Designing a nanobody against the XisI protein from Spirosoma

The target, XisI: MDTKITTYSAIVTQWLDEFVTRMNGGRSSEYELIADETHHHYQVIRTGWRKDVFEYNVVFHFQIKPTGKVWLLVNNTDILVTDDLIERGIPALDIVIGFLPEFMRSYSGFAVA

The starting nanobody, numbered sequentially rather than by an antibody scheme: QVQLVETGGGLVQAGGSLRLSCVASGGDISNYVFGWFRQAPGKERDFVAGIIWNNGQTYYQDSVKGRFTISRDNAKNTVYLQMNSLKPEDTAVYYCKAVLIYPSGNEDDYDVWGRGTLVTVSS

Predicted complex (target, then binder):
């Protein structure tokens, strides 16, 4: 479990860091990676002002559970991040699309829990 | 509050086709997942097909794969279920369900059902 968690944390963190770098284009800090290595929560948030409106969004949120499974809790993009994670070596049965209702997870091709 | 209305049910002979529509109104549906369910007499309501609104990803029960297609039209706030090669065992009341996947905590309800539309497939 610890080796699996360490491996998956590295894959998720690297993917998120690449995303942040790409979205910021080297000049912006609107996108930020927030990582809790104690409980294995990994988020990308976006913050910024548009005129009088403060924009705050969680763009991605992953949690790696003690079982070693990678839970995708938030994906506020049109990117199929799960395909990229599989390509980087996380088996589909170690991924849960956590924002899906349970009645749909059985049909996702990923783990239910 | 999001509301759902299903249409398109009816009587059709085996081997035929029907398209069901689920029109959503009364709110922003971008963070919703939609599902079609069906309930035959004396049975529980079973999942048929689902779609994530914002990216269009779809999911199907094994018994309908290749025969049924779920889709959406962003401009019309409508989810469709195209049902081809219908069999008598597809006879059921079909329900649309929407589930909010990122609630802010200010919503009255996180899910909603339509009233259903009857599909009868005669042999």
């Amino acid at each position: 479990m610890d080796t699996k968690i360490t491996t998956y944390s590295a894959i998720v963190t690297q993917w998120l860091d690449e995303f942040v770098t790409r979205m910021n284009g080297g000049r912006s800090s609107e996108y930020e990676l927030i990582a809790d290595e104690t409980h294995h929560h990994y988020q990308v948030i976006r913050t910024g002002w548009r005129k009088d409106v403060f924009e705050y969004n969680v763009v991605f949120h992953f949690q790696i559970k003690p079982t070693g499974k990678v839970w995708l809790l938030v994906n506020n993009t049109d990117i199929l991040v799960t395909d990229d994670l599989i390509e980087r070596g996380i088996p589909a049965l170690d991924i849960v699309i956590g924002f899906l209702p349970e009645f749909m997870r059985s049909y996702s091709g990923f783990a239910v829990a | 509050q999001v509301q759902l209305v299903e249409t398109g049910g009816g009587l059709v002979q085996a081997g035929g086709s029907l398209r069901l529509s689920c029109v959503a109104s009364g709110g922003d549906i971008s963070n919703y997942v939609f599902g079609w369910f069906r309930q035959a007499p004396g049975k529980e309501r079973d999942f048929v097909a689902g779609i994530i609104w914002n990216n269009g990803q779809t999911y199907y029960q094994d018994s309908v794969k290749g025969r049924f297609t779920i889709s959406r039209d962003n401009a019309k706030n409508t989810v469709y279920l195209q049902m081809n090669s219908l069999k008598p065992e597809d006879t059921a009341v079909y329900y649309c369900k929407a589930v909010l996947i990122y609630p802010s905590g200010n919503e009255d309800d996180y899910d909603v059902w339509g009233r259903g539309t009857l599909v009868t497939v005669s042999s």

All structures and changes in binding described here are predicted, not measured.

Round 1. When Y59R and Y102D are modeled together, the complex is greatly destabilized. In the starting binder, Y59 of CDR2 lies against target L100, M104, Y107 and S108. Y102 of CDR3 meets target V74, N76 and F99 and hydrogen-bonds to the backbone of N75. Charges probably suit these partly nonpolar patches poorly, but the variant has no reliable pose, and neither edit can be blamed alone.

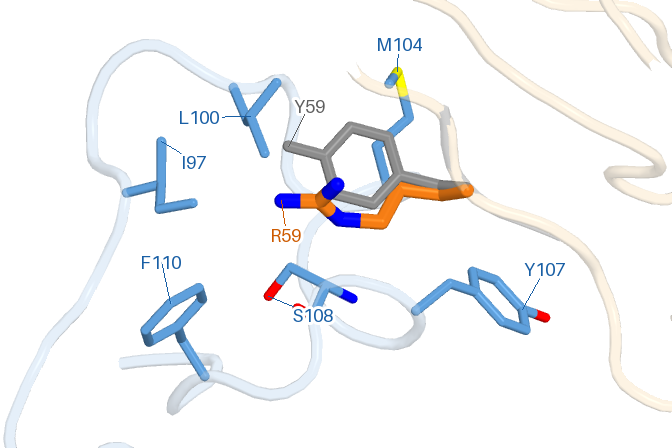
Y59R, overlaid on the earlier pose, with the old side chain gray, the new one orange and target I97, L100, M104, Y107, S108 and F110 blue. Here and below, any dashes link polar atoms that lie close in one sampled model; the text follows the consensus of the predictions, so the two can differ.

Round 2. If I101G and Y102D are made, the binder is predicted to bind far worse. Glycine removes the CDR3 side chain that rests on target F99 and may loosen the loop, while aspartate replaces the neighboring ring with a short, charged group. No dependable pose emerges to show which matters more.

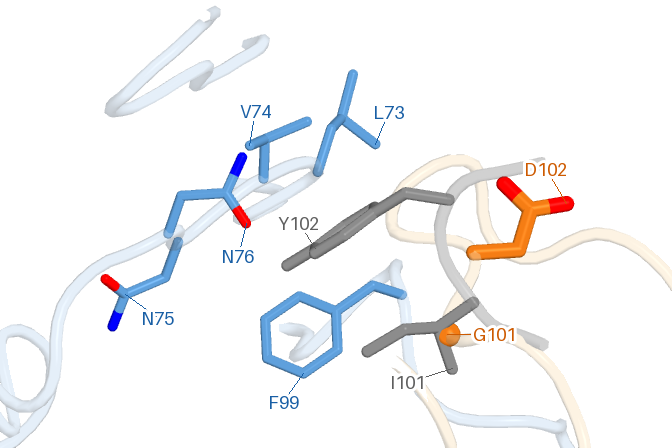
I101G and Y102D, overlaid on the earlier pose, with target L73, V74, N75, N76 and F99.

Round 3. The Y102V variant is one to drop: it is predicted to bind worse. Valine keeps none of the tyrosine's steady contacts, including the hydrogen bond to target N75. Being hydrophobic is apparently not enough here, since the side chain must also reach the target.

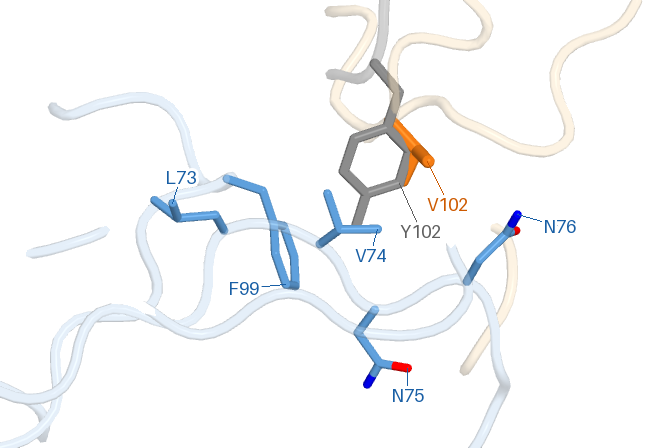
Y102V beside target L73, V74, N75, N76 and F99.

Round 4. The predicted affinity of G50T, set against the current lead, comes out far behind. G50 in CDR2 only grazes target M104, and the threonine variant cannot be placed with confidence. A branched side chain may not fit where glycine sits.

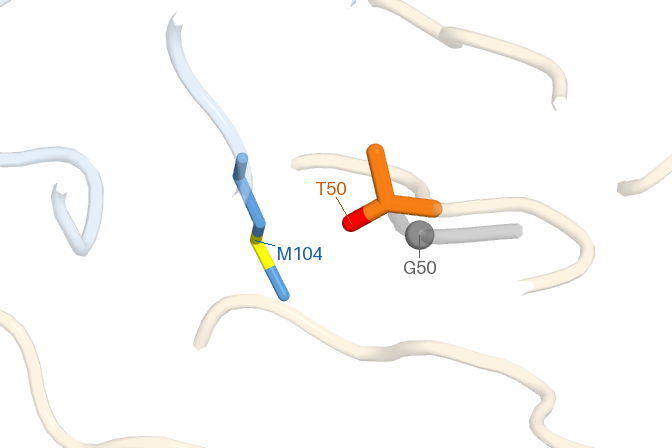
G50T beside target M104.

Round 5. Variant G50L, assessed against the target, shows a loss in predicted affinity. Leucine reaches target M104, and binder V33 picks up target L100. However, framework F47 loses target F103 and M104, and binder Y59 loses target L100. Filling this space seems to displace useful neighbors, though size alone cannot explain why the smaller threonine fares worse.

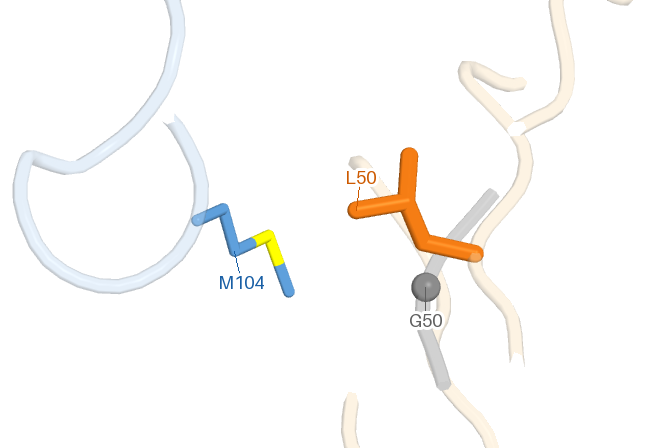
G50L beside target M104.

Round 6. When I52L and Y102Q are modeled, the complex is destabilized, and the starting design remains the current lead. In CDR2, leucine keeps the isoleucine's contact with target F99 but gives up L100. Glutamine only brushes target V74, N75 and N76, probably a poor substitute for a broad ring. Either edit could contribute.

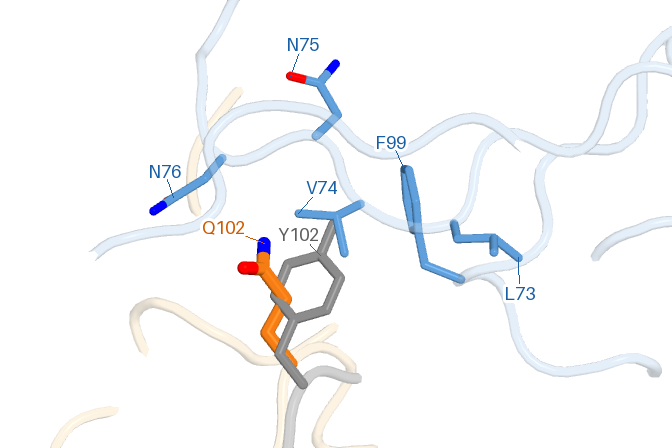
Y102Q beside target L73, V74, N75, N76 and F99.

Round 7. If Y59F is made, the binder is expected to bind better, and this variant becomes the current lead. Phenylalanine keeps target L100, M104, Y107 and S108 and adds I97. Elsewhere, binder N54 gains a hydrogen bond to the backbone of target T77, binder Q61 gains one to target Y107, and binder N55 meets target L80. Removing the hydroxyl plausibly lets the ring settle into a nonpolar patch, drawing CDR2 closer.

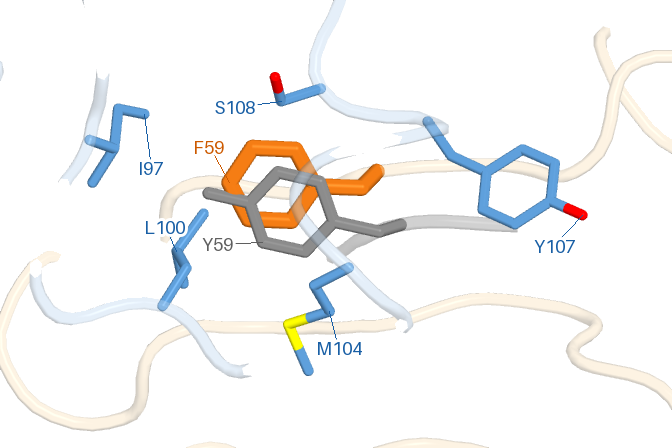
Y59F among target I97, L100, M104, Y107 and S108.

Round 8. The I51S variant brings no clear predicted gain or loss and is not kept. Both side chains at this CDR2 position merely skim target M104, which may explain the tolerance. Binder Q61 loses its hydrogen bond to target Y107, and binder Y102 its contact with target N76, at little apparent cost.

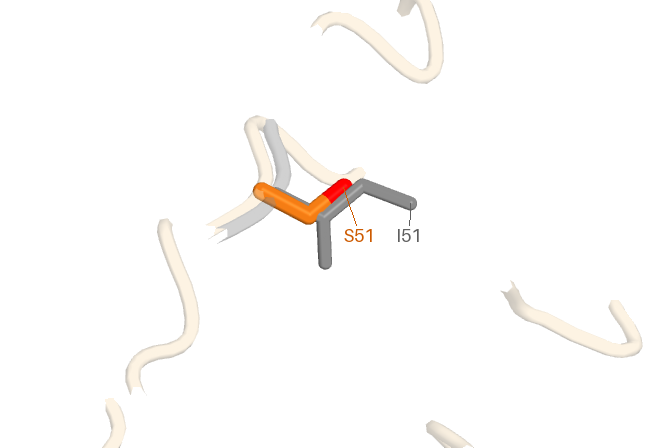
I51S, with no target residue near enough to draw.

Round 9. The computed affinity of the variant with I52Q and F59Y comes out behind the current lead. Glutamine holds target F99 but not L100, and the restored tyrosine loses target I97. Binder N54, N55 and Q57 also lose their contacts with target T77 and L80. This largely reverses round 7, although I52Q may share responsibility.

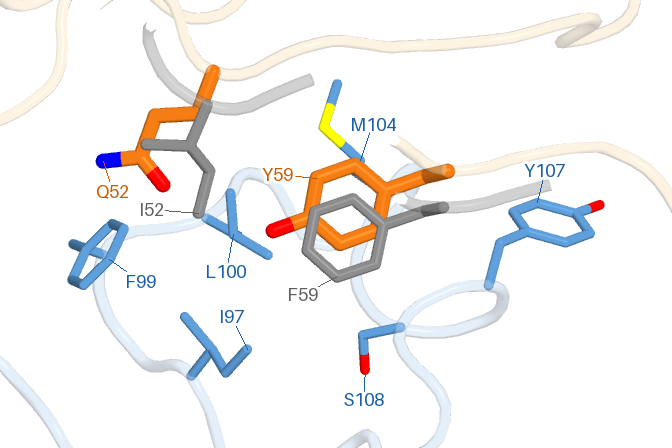
I52Q and F59Y with target I97, F99, L100, M104, Y107 and S108.

Round 10. Variant Y102V, now built on Y59F, shows a loss in predicted affinity. Valine again makes no lasting contact where tyrosine spans target V74, N75, N76 and F99, and binder Q61 loses its hydrogen bond. The improved CDR2 does not appear to make the CDR3 ring dispensable.

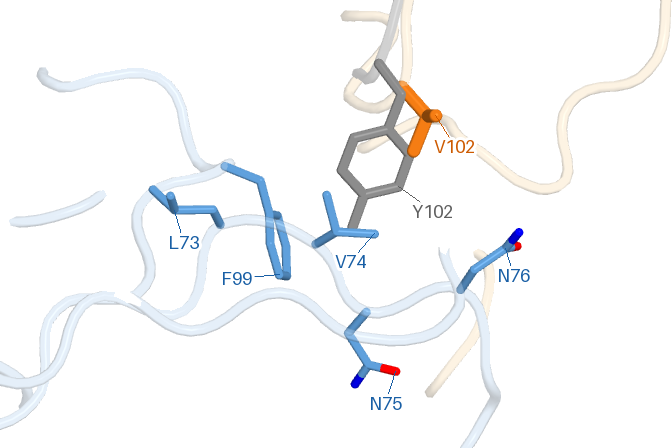
Y102V with target L73, V74, N75, N76 and F99.

Round 11. When I101V is modeled, the complex is essentially unaffected, and the current lead stands. Valine is one carbon smaller but still rests on target F99, so either branched side chain seems adequate. Binder F59 loses target I97 without evident penalty, suggesting that this contact is not the whole explanation for round 7.

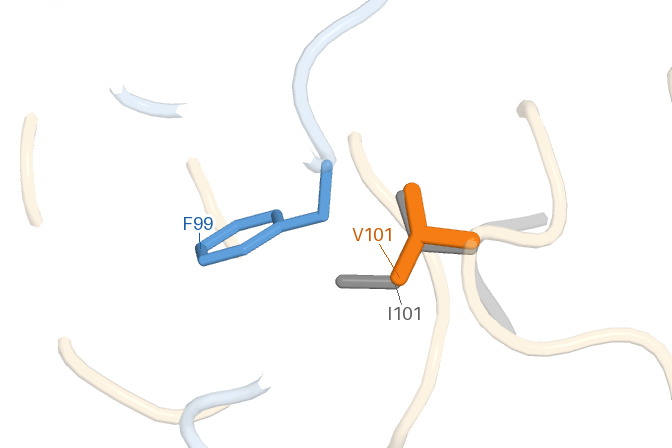
I101V beside target F99.

Round 12. If V99F and I101V are made, the binder is predicted to bind better, and both edits pass into the current lead. In CDR3, the new binder F99 keeps the valine's contacts with target P101 and F103 and extends to M104. Binder V101 still touches the target's own F99. Since I101V alone is neutral, the gain probably comes from the larger ring covering more nonpolar surface.

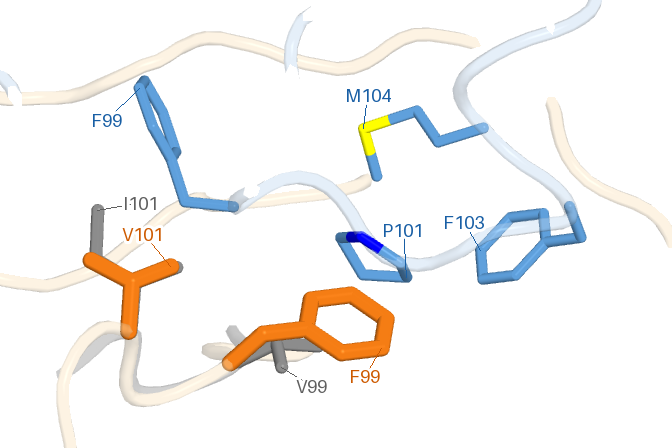
V99F and I101V with target F99, P101, F103 and M104.

Round 13. The variant with V33A and Y102A is dropped, as it is predicted to bind worse. In the current lead, V33 of CDR1 sits against target L100 and M104, while binder Y102 covers the patch around target V74. Neither alanine holds a steady contact. A methyl group seems too short at both sites, but the costs cannot be separated.

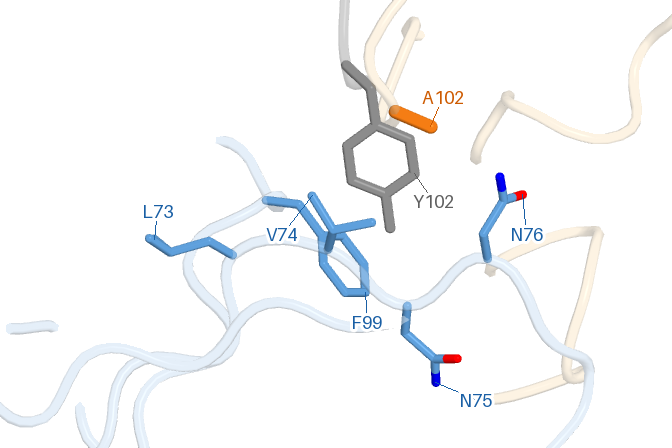
Y102A beside target L73, V74, N75, N76 and F99.

Round 14. The predicted affinity of the variant with F99Y and Y102F comes out about even with the current lead, so neither edit is kept. Binder Y99 retains target P101 and F103 but loses M104, while binder V33 gains target F99. Binder F102 lacks the hydrogen bond yet lies against target V74, N75 and F99. At position 102, the ring may matter more than the hydroxyl.

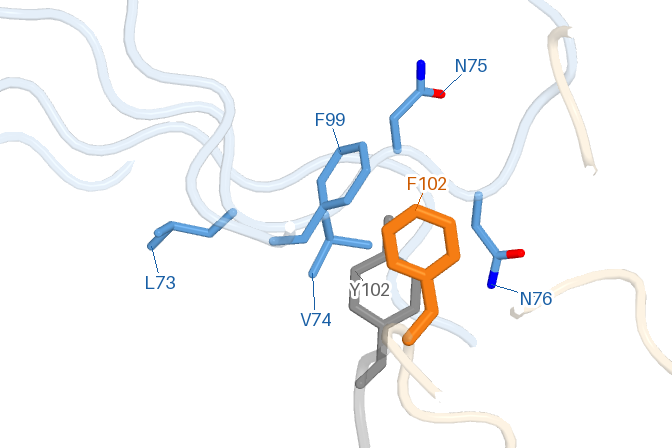
Y102F beside target L73, V74, N75, N76 and F99.

Round 15. Variant V33F, assessed against the target, shows a large loss in predicted affinity. Phenylalanine keeps target M104 but loses L100, and binder F99 also loses its contact with target M104. The likely cause is crowding: a ring at position 33 may compete for space that CDR3 already fills.

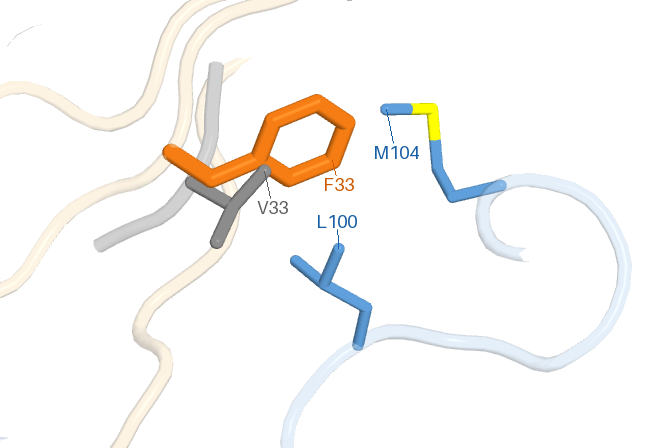
V33F beside target L100 and M104.

Round 16. When N31K and Y102F are modeled, the complex is about as stable as before, and the current lead stays. N31 in CDR1 hardly reaches target N76, and lysine finds no steady partner. Binder F102 again covers target V74, N75 and F99 without the hydrogen bond, supporting the reading of round 14.

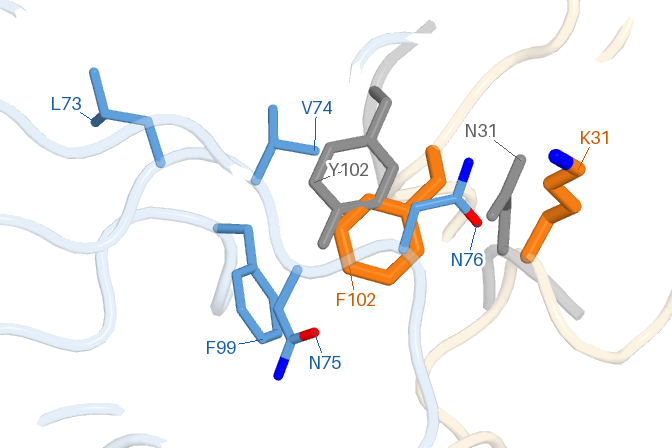
N31K and Y102F with target L73, V74, N75, N76 and F99.

Round 17. If Q57T and F59R are made, the binder is expected to bind far worse. These CDR2 edits replace a glutamine that leans on target L80 and the ring seated among target I97, L100, M104, Y107 and S108. No trustworthy pose results. As in round 1, burying arginine's charge is a plausible cause, but neither round isolates it.

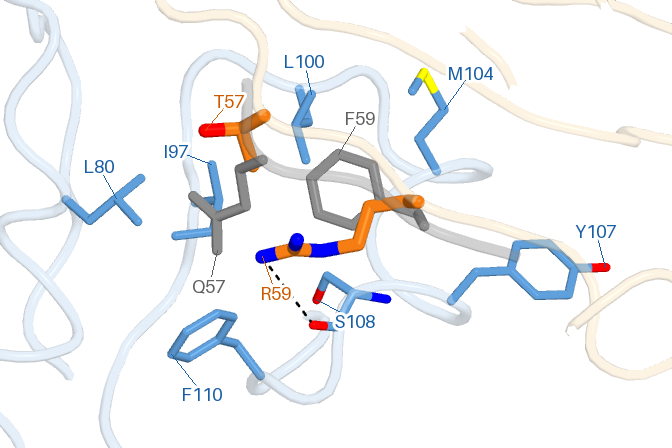
Q57T and F59R with target L80, I97, L100, M104, Y107, S108 and F110.

Round 18. The variant with N55T and F99A is dropped for weaker predicted binding. In CDR2, threonine keeps the asparagine's contact with target D78 but loses L80. Alanine gives up the ring's contacts with target P101, F103 and M104. Binder N54 newly rests against target T77, evidently too little to offset the combined losses.

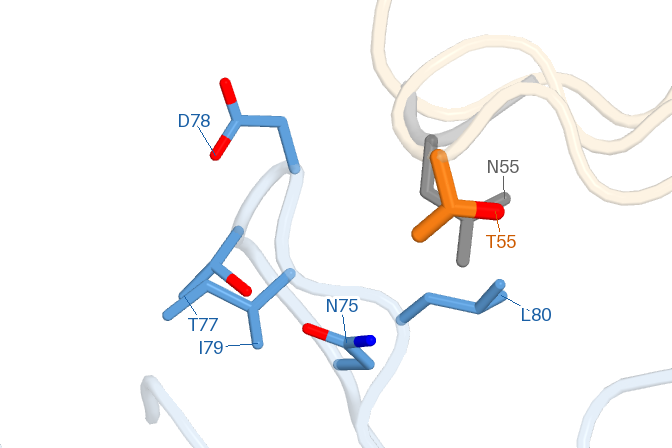
N55T beside target N75, T77, D78, I79 and L80.

The best design is that of round 12, carrying Y59F, V99F and I101V. It is predicted to bind far better than the start, and its interface is modeled with confidence.

Its sequence: QVQLVETGGGLVQAGGSLRLSCVASGGDISNYVFGWFRQAPGKERDFVAGIIWNNGQTFYQDSVKGRFTISRDNAKNTVYLQMNSLKPEDTAVYYCKAFLVYPSGNEDDYDVWGRGTLVTVSS

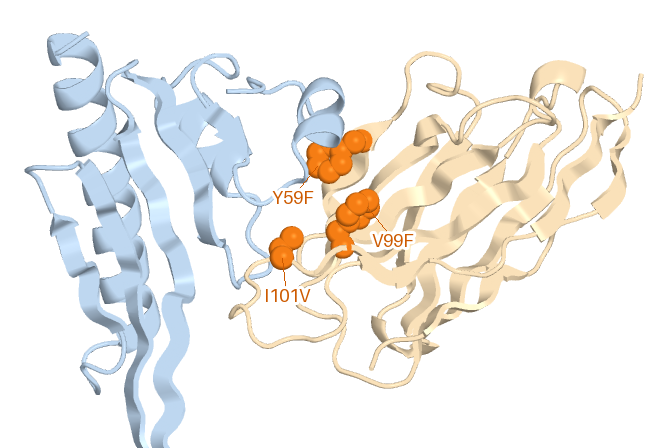
The final complex, with the target pale blue, the binder pale orange and side chains that differ from the start as orange spheres.

The predictions favor a binder that covers the target's largely nonpolar stretch from I97 to Y107 and reaches across to V74 and N75. Aromatic rings on the binder carry much of this interface. Phenylalanine is preferred at 59. Position 99 favors phenylalanine over valine, with tyrosine apparently tolerated, and 102 accepts tyrosine or, in paired edits, phenylalanine.

Around these rings, the models favor modest aliphatic side chains on the binder: valine at 33, isoleucine at 52, and either at 101. Framework F37 and F47 cover target F103, Q61 hydrogen-bonds to target Y107, and the binder's polar N54, N55 and Q57 meet the target loop from T77 to L80.

The predictions argue against replacing binder G50 with threonine or leucine, placing a ring at 33, or shrinking 102 to valine. With less certainty, because these edits come in pairs, they also disfavor arginine at 59, aspartate or glutamine at 102, glycine at 101, and alanine at 33, 99 or 102.